Mutational analysis of a minibinder against a B3 domain-containing protein

The target was a B3 domain-containing protein of the At2g33720 family, from Phaseoleae.

Target sequence: MTTMNPQNVQENLETTEQEDDSDPETLESQAGPWKIKKKLQIFDLNKRLLVLKRQAERFVLPVLEASDDEIEKGYEVDIWDVDTKTTHSLIFQKRSKSYVFTGNWNEDFCKRRDLKLYDTVGLYWDPSNKCFDFSVLEVRKDRV

Starting minibinder sequence: SERRIERLYRRLRRIAARQGNERKLDRLARRAREAARKGRKQRVLNTVEEFFDSAPDIDDEEIFEAARIVARIL

A model of the two together, with the target as the first chain:
């Protein structure tokens, strides 16, 4: 009986579940306004969405009229879900050296949209409506 | 998988050793290991998330690496 099992199969561990490690900027990102694209990890499906520091500094902080102290305490932002045409509210917060969208993230997005591990979501700032637009850009292809 | 659970624990301990609140983080790391051994999925998520949020000098790459281990345990 072989003891080499699929759980030790390096393709799951080595693939990192980030879609073959291709440069994502050469895919759908060229066509859309989605400045923040996130392939959901396990902790993005709990209480908050982690936003990479470089993405927060480039695409979130400059558009918010908020002090560093307000961001550390939690700053309310409006979110427009373009797929369902619904408005939601989240809290943008700096925690340690990381940034998160928290608050109603689990109820209003994870549960409502049935988000799954490794789905890709996108956000961008809409200055006309002073909100972030949200969409589910890609659903993970292989389910095991 | 006890091997993956110990890998998570060692990763969290390595992070904790660099932090000014190492004692709290060590306690969270031990609680996460115990929760994982008992199959308490939600408890693992909440405890490791608290670890991330409590570590004053943890960066995105360290969070990402630990999260990948957690995903393989759960």
């Amino acid at each position: 009986m072989t003891t080499m099992n699929p759980q030790n199969v390096q393709e799951n561990l080595e693939t990192t579940e980030q879609e073959d490690d291709s440069d994502p900027e050469t895919l759908e990102s060229q066509a859309g306004p989605w400045k923040i694209k996130k392939k959901l990890q396990i902790f993005d499906l709990n209480k908050r969405l982690l936003v990479l520091k470089r993405q927060a500094e480039r695409f979130v902080l400059p558009v918010l009229e908020a002090s560093d102290d307000e961001i550390e305490k939690g700053y309310e932002v409006d979110i427009w879900d373009v797929d369902t045409k619904t408005t939601h509210s989240l809290i943008f917060q700096k925690r340690s050296k990381s940034y998160v969208f928290t608050g109603n993230w689990n109820e209003d997005f994870c549960k409502r949209r049935d988000l799954k591990l490794y789905d890709t979501v996108g956000l961008y700032w809409d200055p006309s409506n002073k909100c972030f637009d949200f969409s589910v850009l890609e659903v993970r292809k292989d389910r095991v | 998988s006890e091997r993956r659970i110990e890998r998570l624990y060692r990763r969290l301990r390595r992070i904790a050793a660099r932090q000014g609140n190492e004692r709290k983080l060590d306690r969270l790391a031990r609680r996460a290991r115990e929760a994982a051994r008992k199959g308490r999925k939600q408890r693992v998520l909440n405890t490791v998330e608290e670890f991330f949020d409590s570590a004053p000098d943890i960066d995105d790459e360290e969070i990402f690496e630990a999260a990948r281990i957690v995903a393989r345990i759960l």

All structures and outcomes described here were predicted computationally, and none was tested by experiment.

(1) L45→I/P56→D brought a large predicted loss in binding relative to the starting design, which remained the current lead. In helix 3, I45 touched target I42 and N46, whereas leucine had touched I42 and F43. In the following loop, D56 formed a salt bridge with target K53. However, the binder shifted, breaking the salt bridges from its E49 and D57 to target R48 and K97.

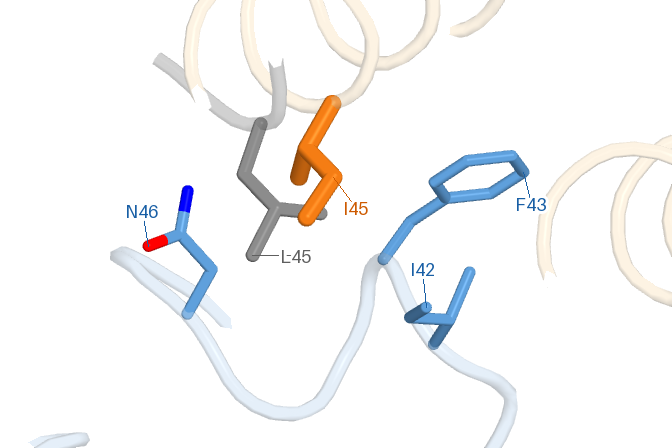
L45→I beside target I42, F43 and N46, with the old side chain in gray, the new one in orange and target residues in blue. Here and below, any dashes link polar atoms that lie close in one sampled model; some don't hold up in repeat predictions, and the text doesn't count them.

(2) The D60→Y/F64→L variant was expected to bind far less tightly than the current lead. In helix 4, Y60 lay against target L50 and L52 but gave up the aspartate's hydrogen bonds to target S98 and the K53 backbone, while L64 still met target Q41. The lost polar contacts may have mattered, although the two mutations were not separated.

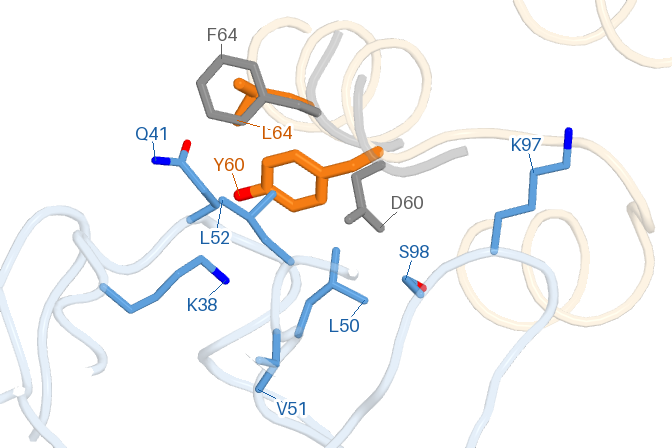
D60→Y/F64→L near target Q41, L50, L52 and S98.

(3) With P56→D alone, modelled affinity was lower than that of the current lead. Proline had only grazed target S96 and K97. Aspartate rested against K97, but the binder moved and its E49 lost target K47 and the R48 salt bridge. Removing the rigid proline may have loosened the loop.

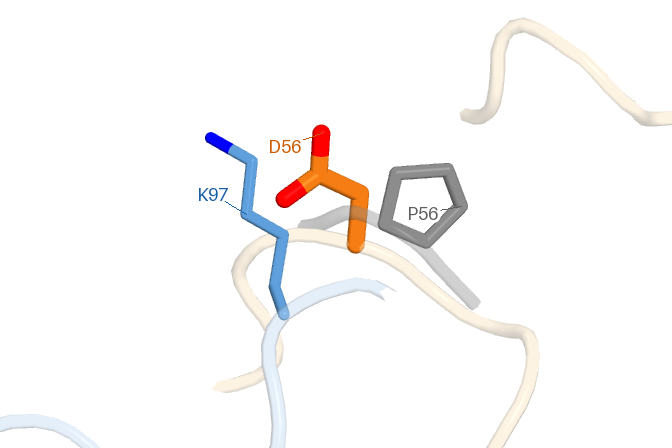
P56→D beside target K97, with the old binder superimposed on the new pose.

(4) L45→W/F64→L marked a steep predicted regression from the current lead. W45 retained target I42 and F43, reached target L45 and N46, and hydrogen-bonded to the I42 backbone, while L64 scarcely reached target Q41. The tryptophan's additional contacts thus did not make the pair favorable.

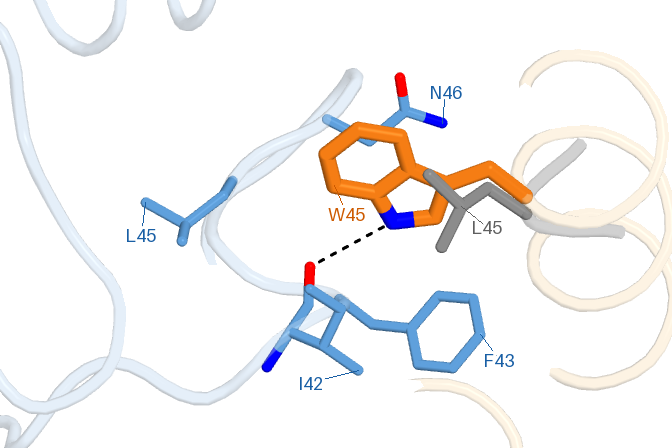
L45→W among target I42, F43, L45 and N46.

(5) Put simply, L45→K/D53→H was predicted to make the binder hold the target much less tightly. The variant could not be placed reliably, so its contacts were unknown. Plausibly, lysine was ill suited to hydrophobic target I42 and F43, and histidine could not replace the aspartate's salt bridge with target R95.

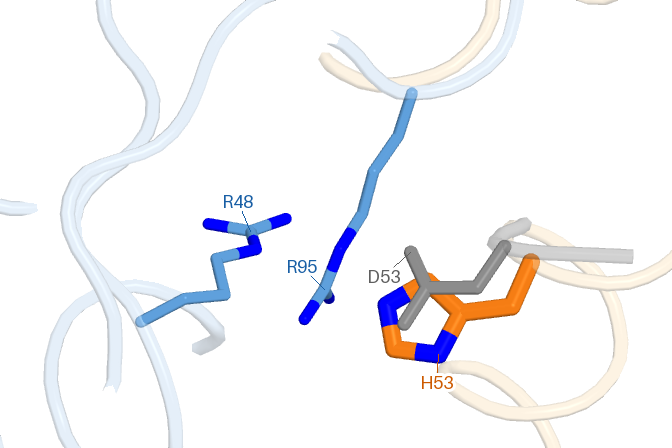
D53→H near target R48 and R95.

(6) D53→E/I58→T was expected to lower affinity sharply. The longer E53 kept the salt bridge with target R95 but lost its packing there, and T58 only brushed target K97. Binder positions 53 and 55 both lost their backbone hydrogen bonds to target S96, suggesting that local geometry mattered as well as charge.

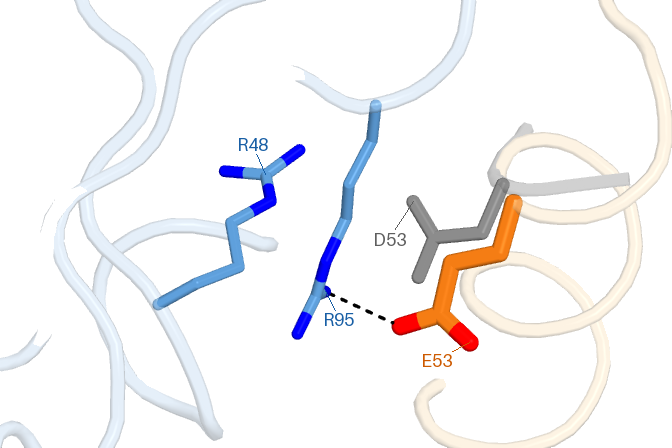
D53→E near target R48 and R95.

(7) The computed consequence of I58→S was a loss in binding. Isoleucine had lightly touched target S96, K97 and S98, whereas serine made no lasting contact. The binder shifted, pairing its D60 with target R54 but losing the bonds from A55 to target S96 and from E49 to target R48. The isoleucine may have braced the loop.

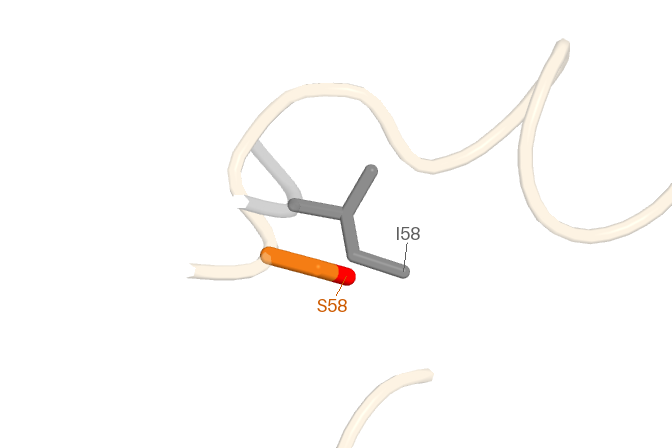
I58→S, with the old binder superimposed on the new pose.

(8) The D53→N/A67→L variant was predicted to bind far more weakly than the current lead. No dependable arrangement of the complex emerged. Asparagine removed the charge that had paired with target R95, and leucine may have been too bulky where alanine had met target F43, but neither explanation could be confirmed.

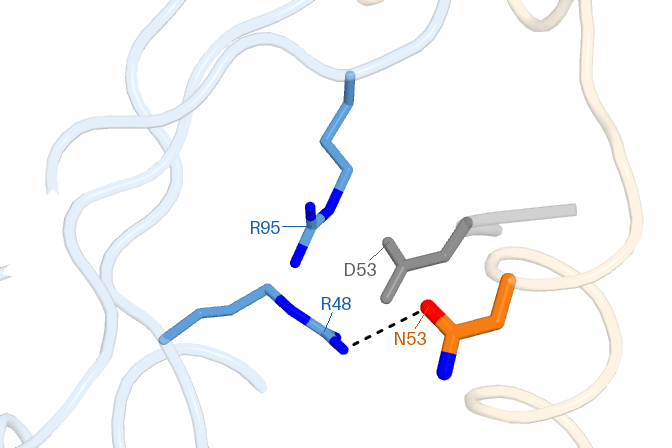
D53→N near target R48 and R95.

(9) For E49→D/F52→L, modelled affinity fell below that of the current lead. The shorter D49 kept target F43, N46 and K47 but no longer reached R48. L52 touched target F43 as phenylalanine had, while binder A71 lost target I42. Either mutation could have been responsible.

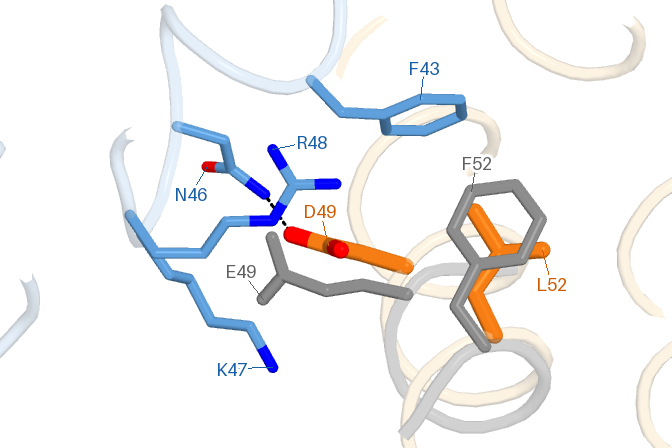
E49→D/F52→L with target F43, N46, K47 and R48.

(10) A67→L/R72→M was a major predicted setback, and the complex could not be modelled with confidence. Binder R72 had made no persistent target contact, whereas A67 had sat against target F43. A second such result with L67 suggested crowding there, although that mutation was never examined alone.

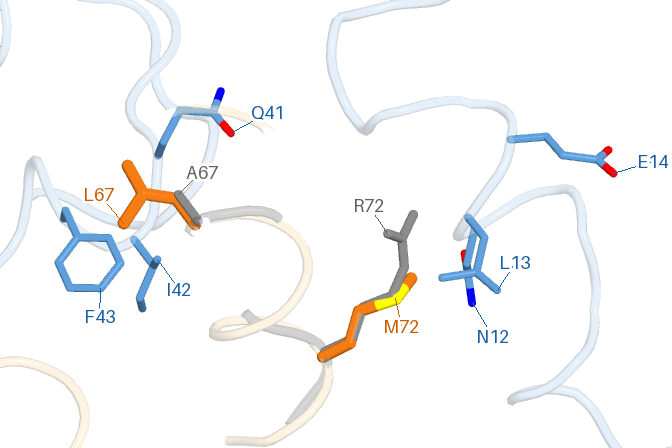
A67→L/R72→M superimposed on the earlier design's pose, near target residues including Q41, I42 and F43.

(11) V48→L loosened the binder's predicted hold on the target. Leucine touched target F43 as valine had, but binder E49 lost F43 and its salt bridge with target R48, and A71 lost target I42. The leucine's shape seemingly disturbed the surrounding fit.

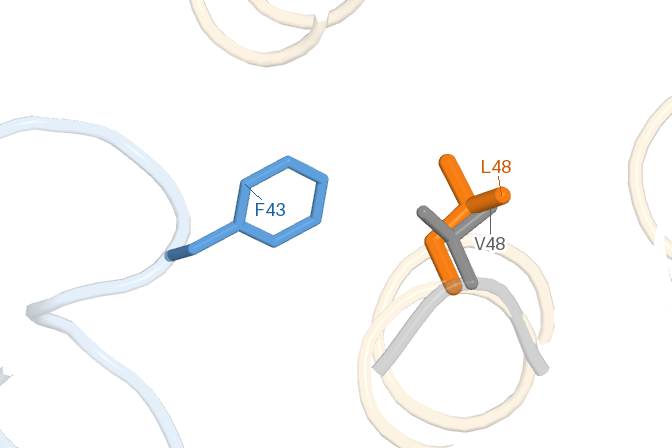
V48→L beside target F43.

(12) N46→L/V48→M was expected to reduce affinity. Leucine could not reproduce the hydrogen bond between binder N46 and target N46, and it found no stable alternative contact. M48 still met target F43 but, as with L48, the salt bridge to target R48 and the contact between binder A71 and target I42 disappeared.

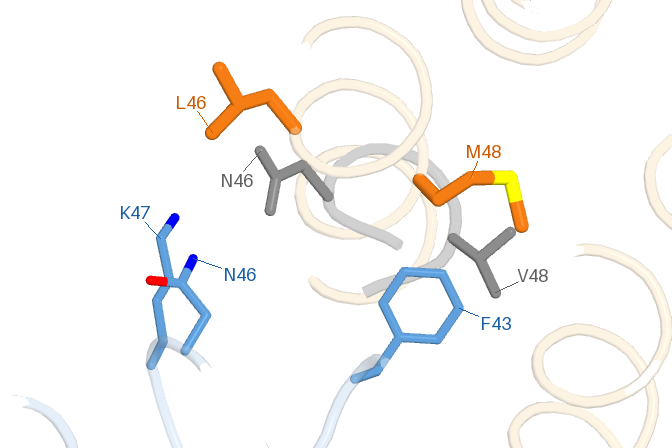
N46→L/V48→M with target F43, N46 and K47.

(13) P56→D/F64→E produced a predicted gain in binding, and this variant became the current lead. Where phenylalanine had rested on target Q41, E64 formed a salt bridge with target K38 and touched L50, despite lying near the like-charged target D44. D56 only grazed target S96, and binder E49 lost target K47 and R48. Because P56→D alone had been unfavorable, the gain pointed to E64, probably through its new charge pair.

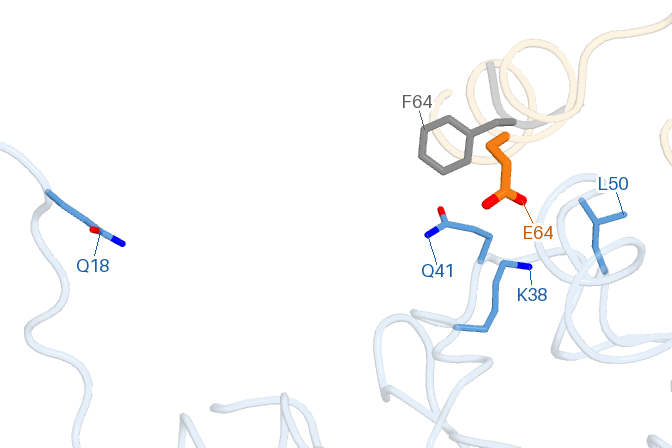
F64→E with target Q18, K38, Q41 and L50.

(14) The E49→N variant was expected to bind about as well as the current lead, and was not retained. N49 kept target F43, but the hydrogen bonds from binder positions 42, 46 and 49 to target N46 vanished. Binder D53 switched its salt bridge from target R95 to K47, F52 engaged target F43, and D56 gained a backbone hydrogen bond to target S96. These changes may have offset one another.

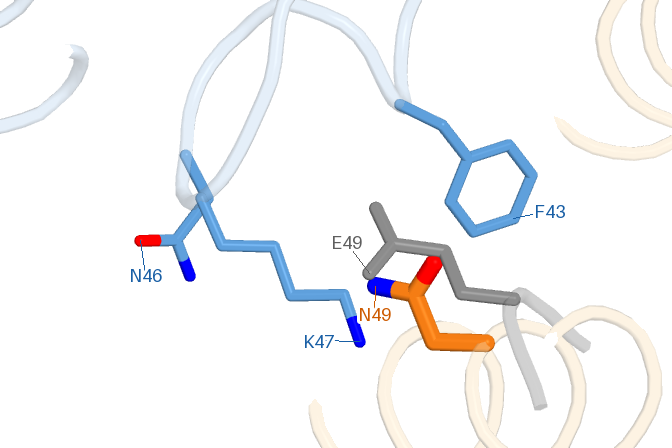
E49→N with target F43, N46 and K47.

(15) With V48→I, modelled affinity was higher than that of the current lead, and the mutation was carried forward. I48 stayed on target F43, while binder E49 gained target K47, F52 gained target F43, and D56 made a backbone hydrogen bond to target S96. Unlike leucine and methionine, isoleucine adds bulk while keeping valine's β-branch, which may have suited this site, although those residues had been tried in the starting design.

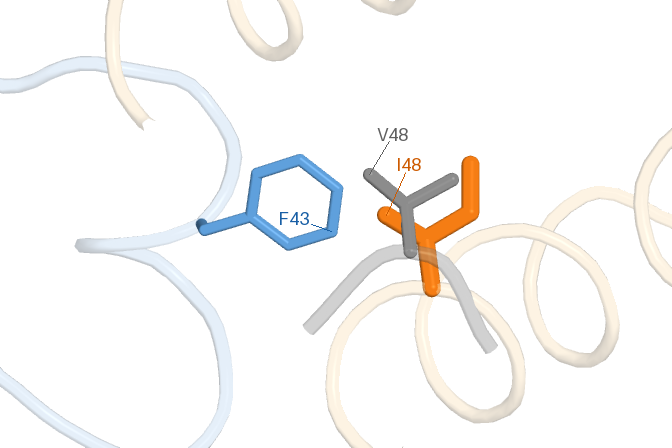
V48→I beside target F43.

(16) A71→L was a large predicted regression from the current lead. Leucine kept target I42 and reached target L117, but binder V70 and L74 both lost contact with I42. The larger side chain probably held the end of helix 4 away from the target.

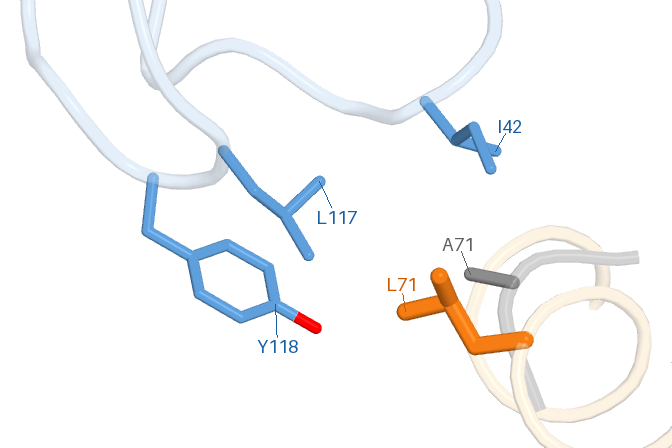
A71→L with target I42, L117 and Y118.

(17) R31→Q/L45→I left predicted binding much as before, and neither mutation was kept. Position 31, in helix 2, had no sustained target contact with either residue. I45 retained target I42 and F43 and added target N46, perhaps balancing the contacts lost from binder E64 to target Q41 and from A71 and L74 to target I42.

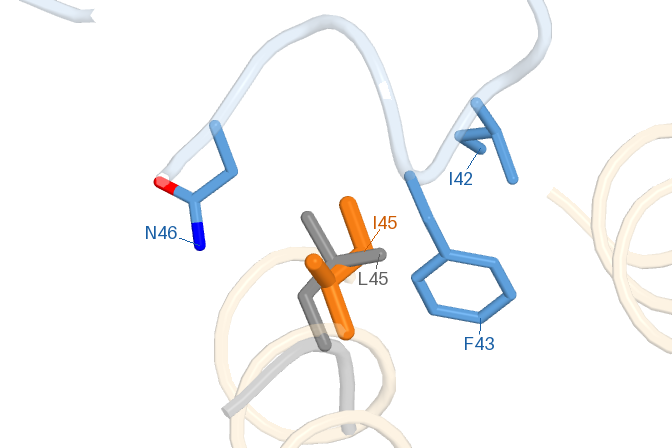
L45→I beside target I42, F43 and N46.

The best design overall was variant 15, which carried V48→I/P56→D/F64→E. It was predicted to bind far better than the starting design, and its interface was modelled with confidence.

Final sequence: SERRIERLYRRLRRIAARQGNERKLDRLARRAREAARKGRKQRVLNTIEEFFDSADDIDDEEIEEAARIVARIL

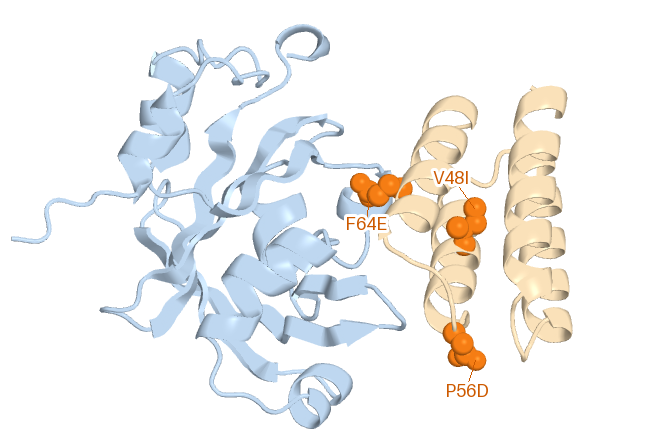
The final complex, with the target in pale blue, the binder in pale orange and the side chains of V48→I/P56→D/F64→E as orange spheres.

Taken together, the predictions favored a closely fitted hydrophobic surface over target I42 and F43, supplied by binder L45, I48, F52, A67, V70, A71 and L74. Isoleucine did best at position 48 and was tolerated at 45 in the final background, while alanine was preferred to leucine at 71 and probably at 67. Around this patch, they favored acidic binder residues facing basic target residues: E64 with K38, D53 with R95 and D57 with K97. Hydrogen bonds from binder D60 to the target K53 backbone, from the loop to target S96, and from helix 3 to target N46 completed the interface, although the charge at binder position 49 appeared dispensable.

The predictions argued against leucine at binder positions 48 and 71, serine at 58, and aspartate at 56 without E64. On the evidence of paired mutations only, they also argued against lysine or tryptophan at 45 and against replacing D53 or D60. Shape and charge complementarity appeared to matter more to this target than added bulk.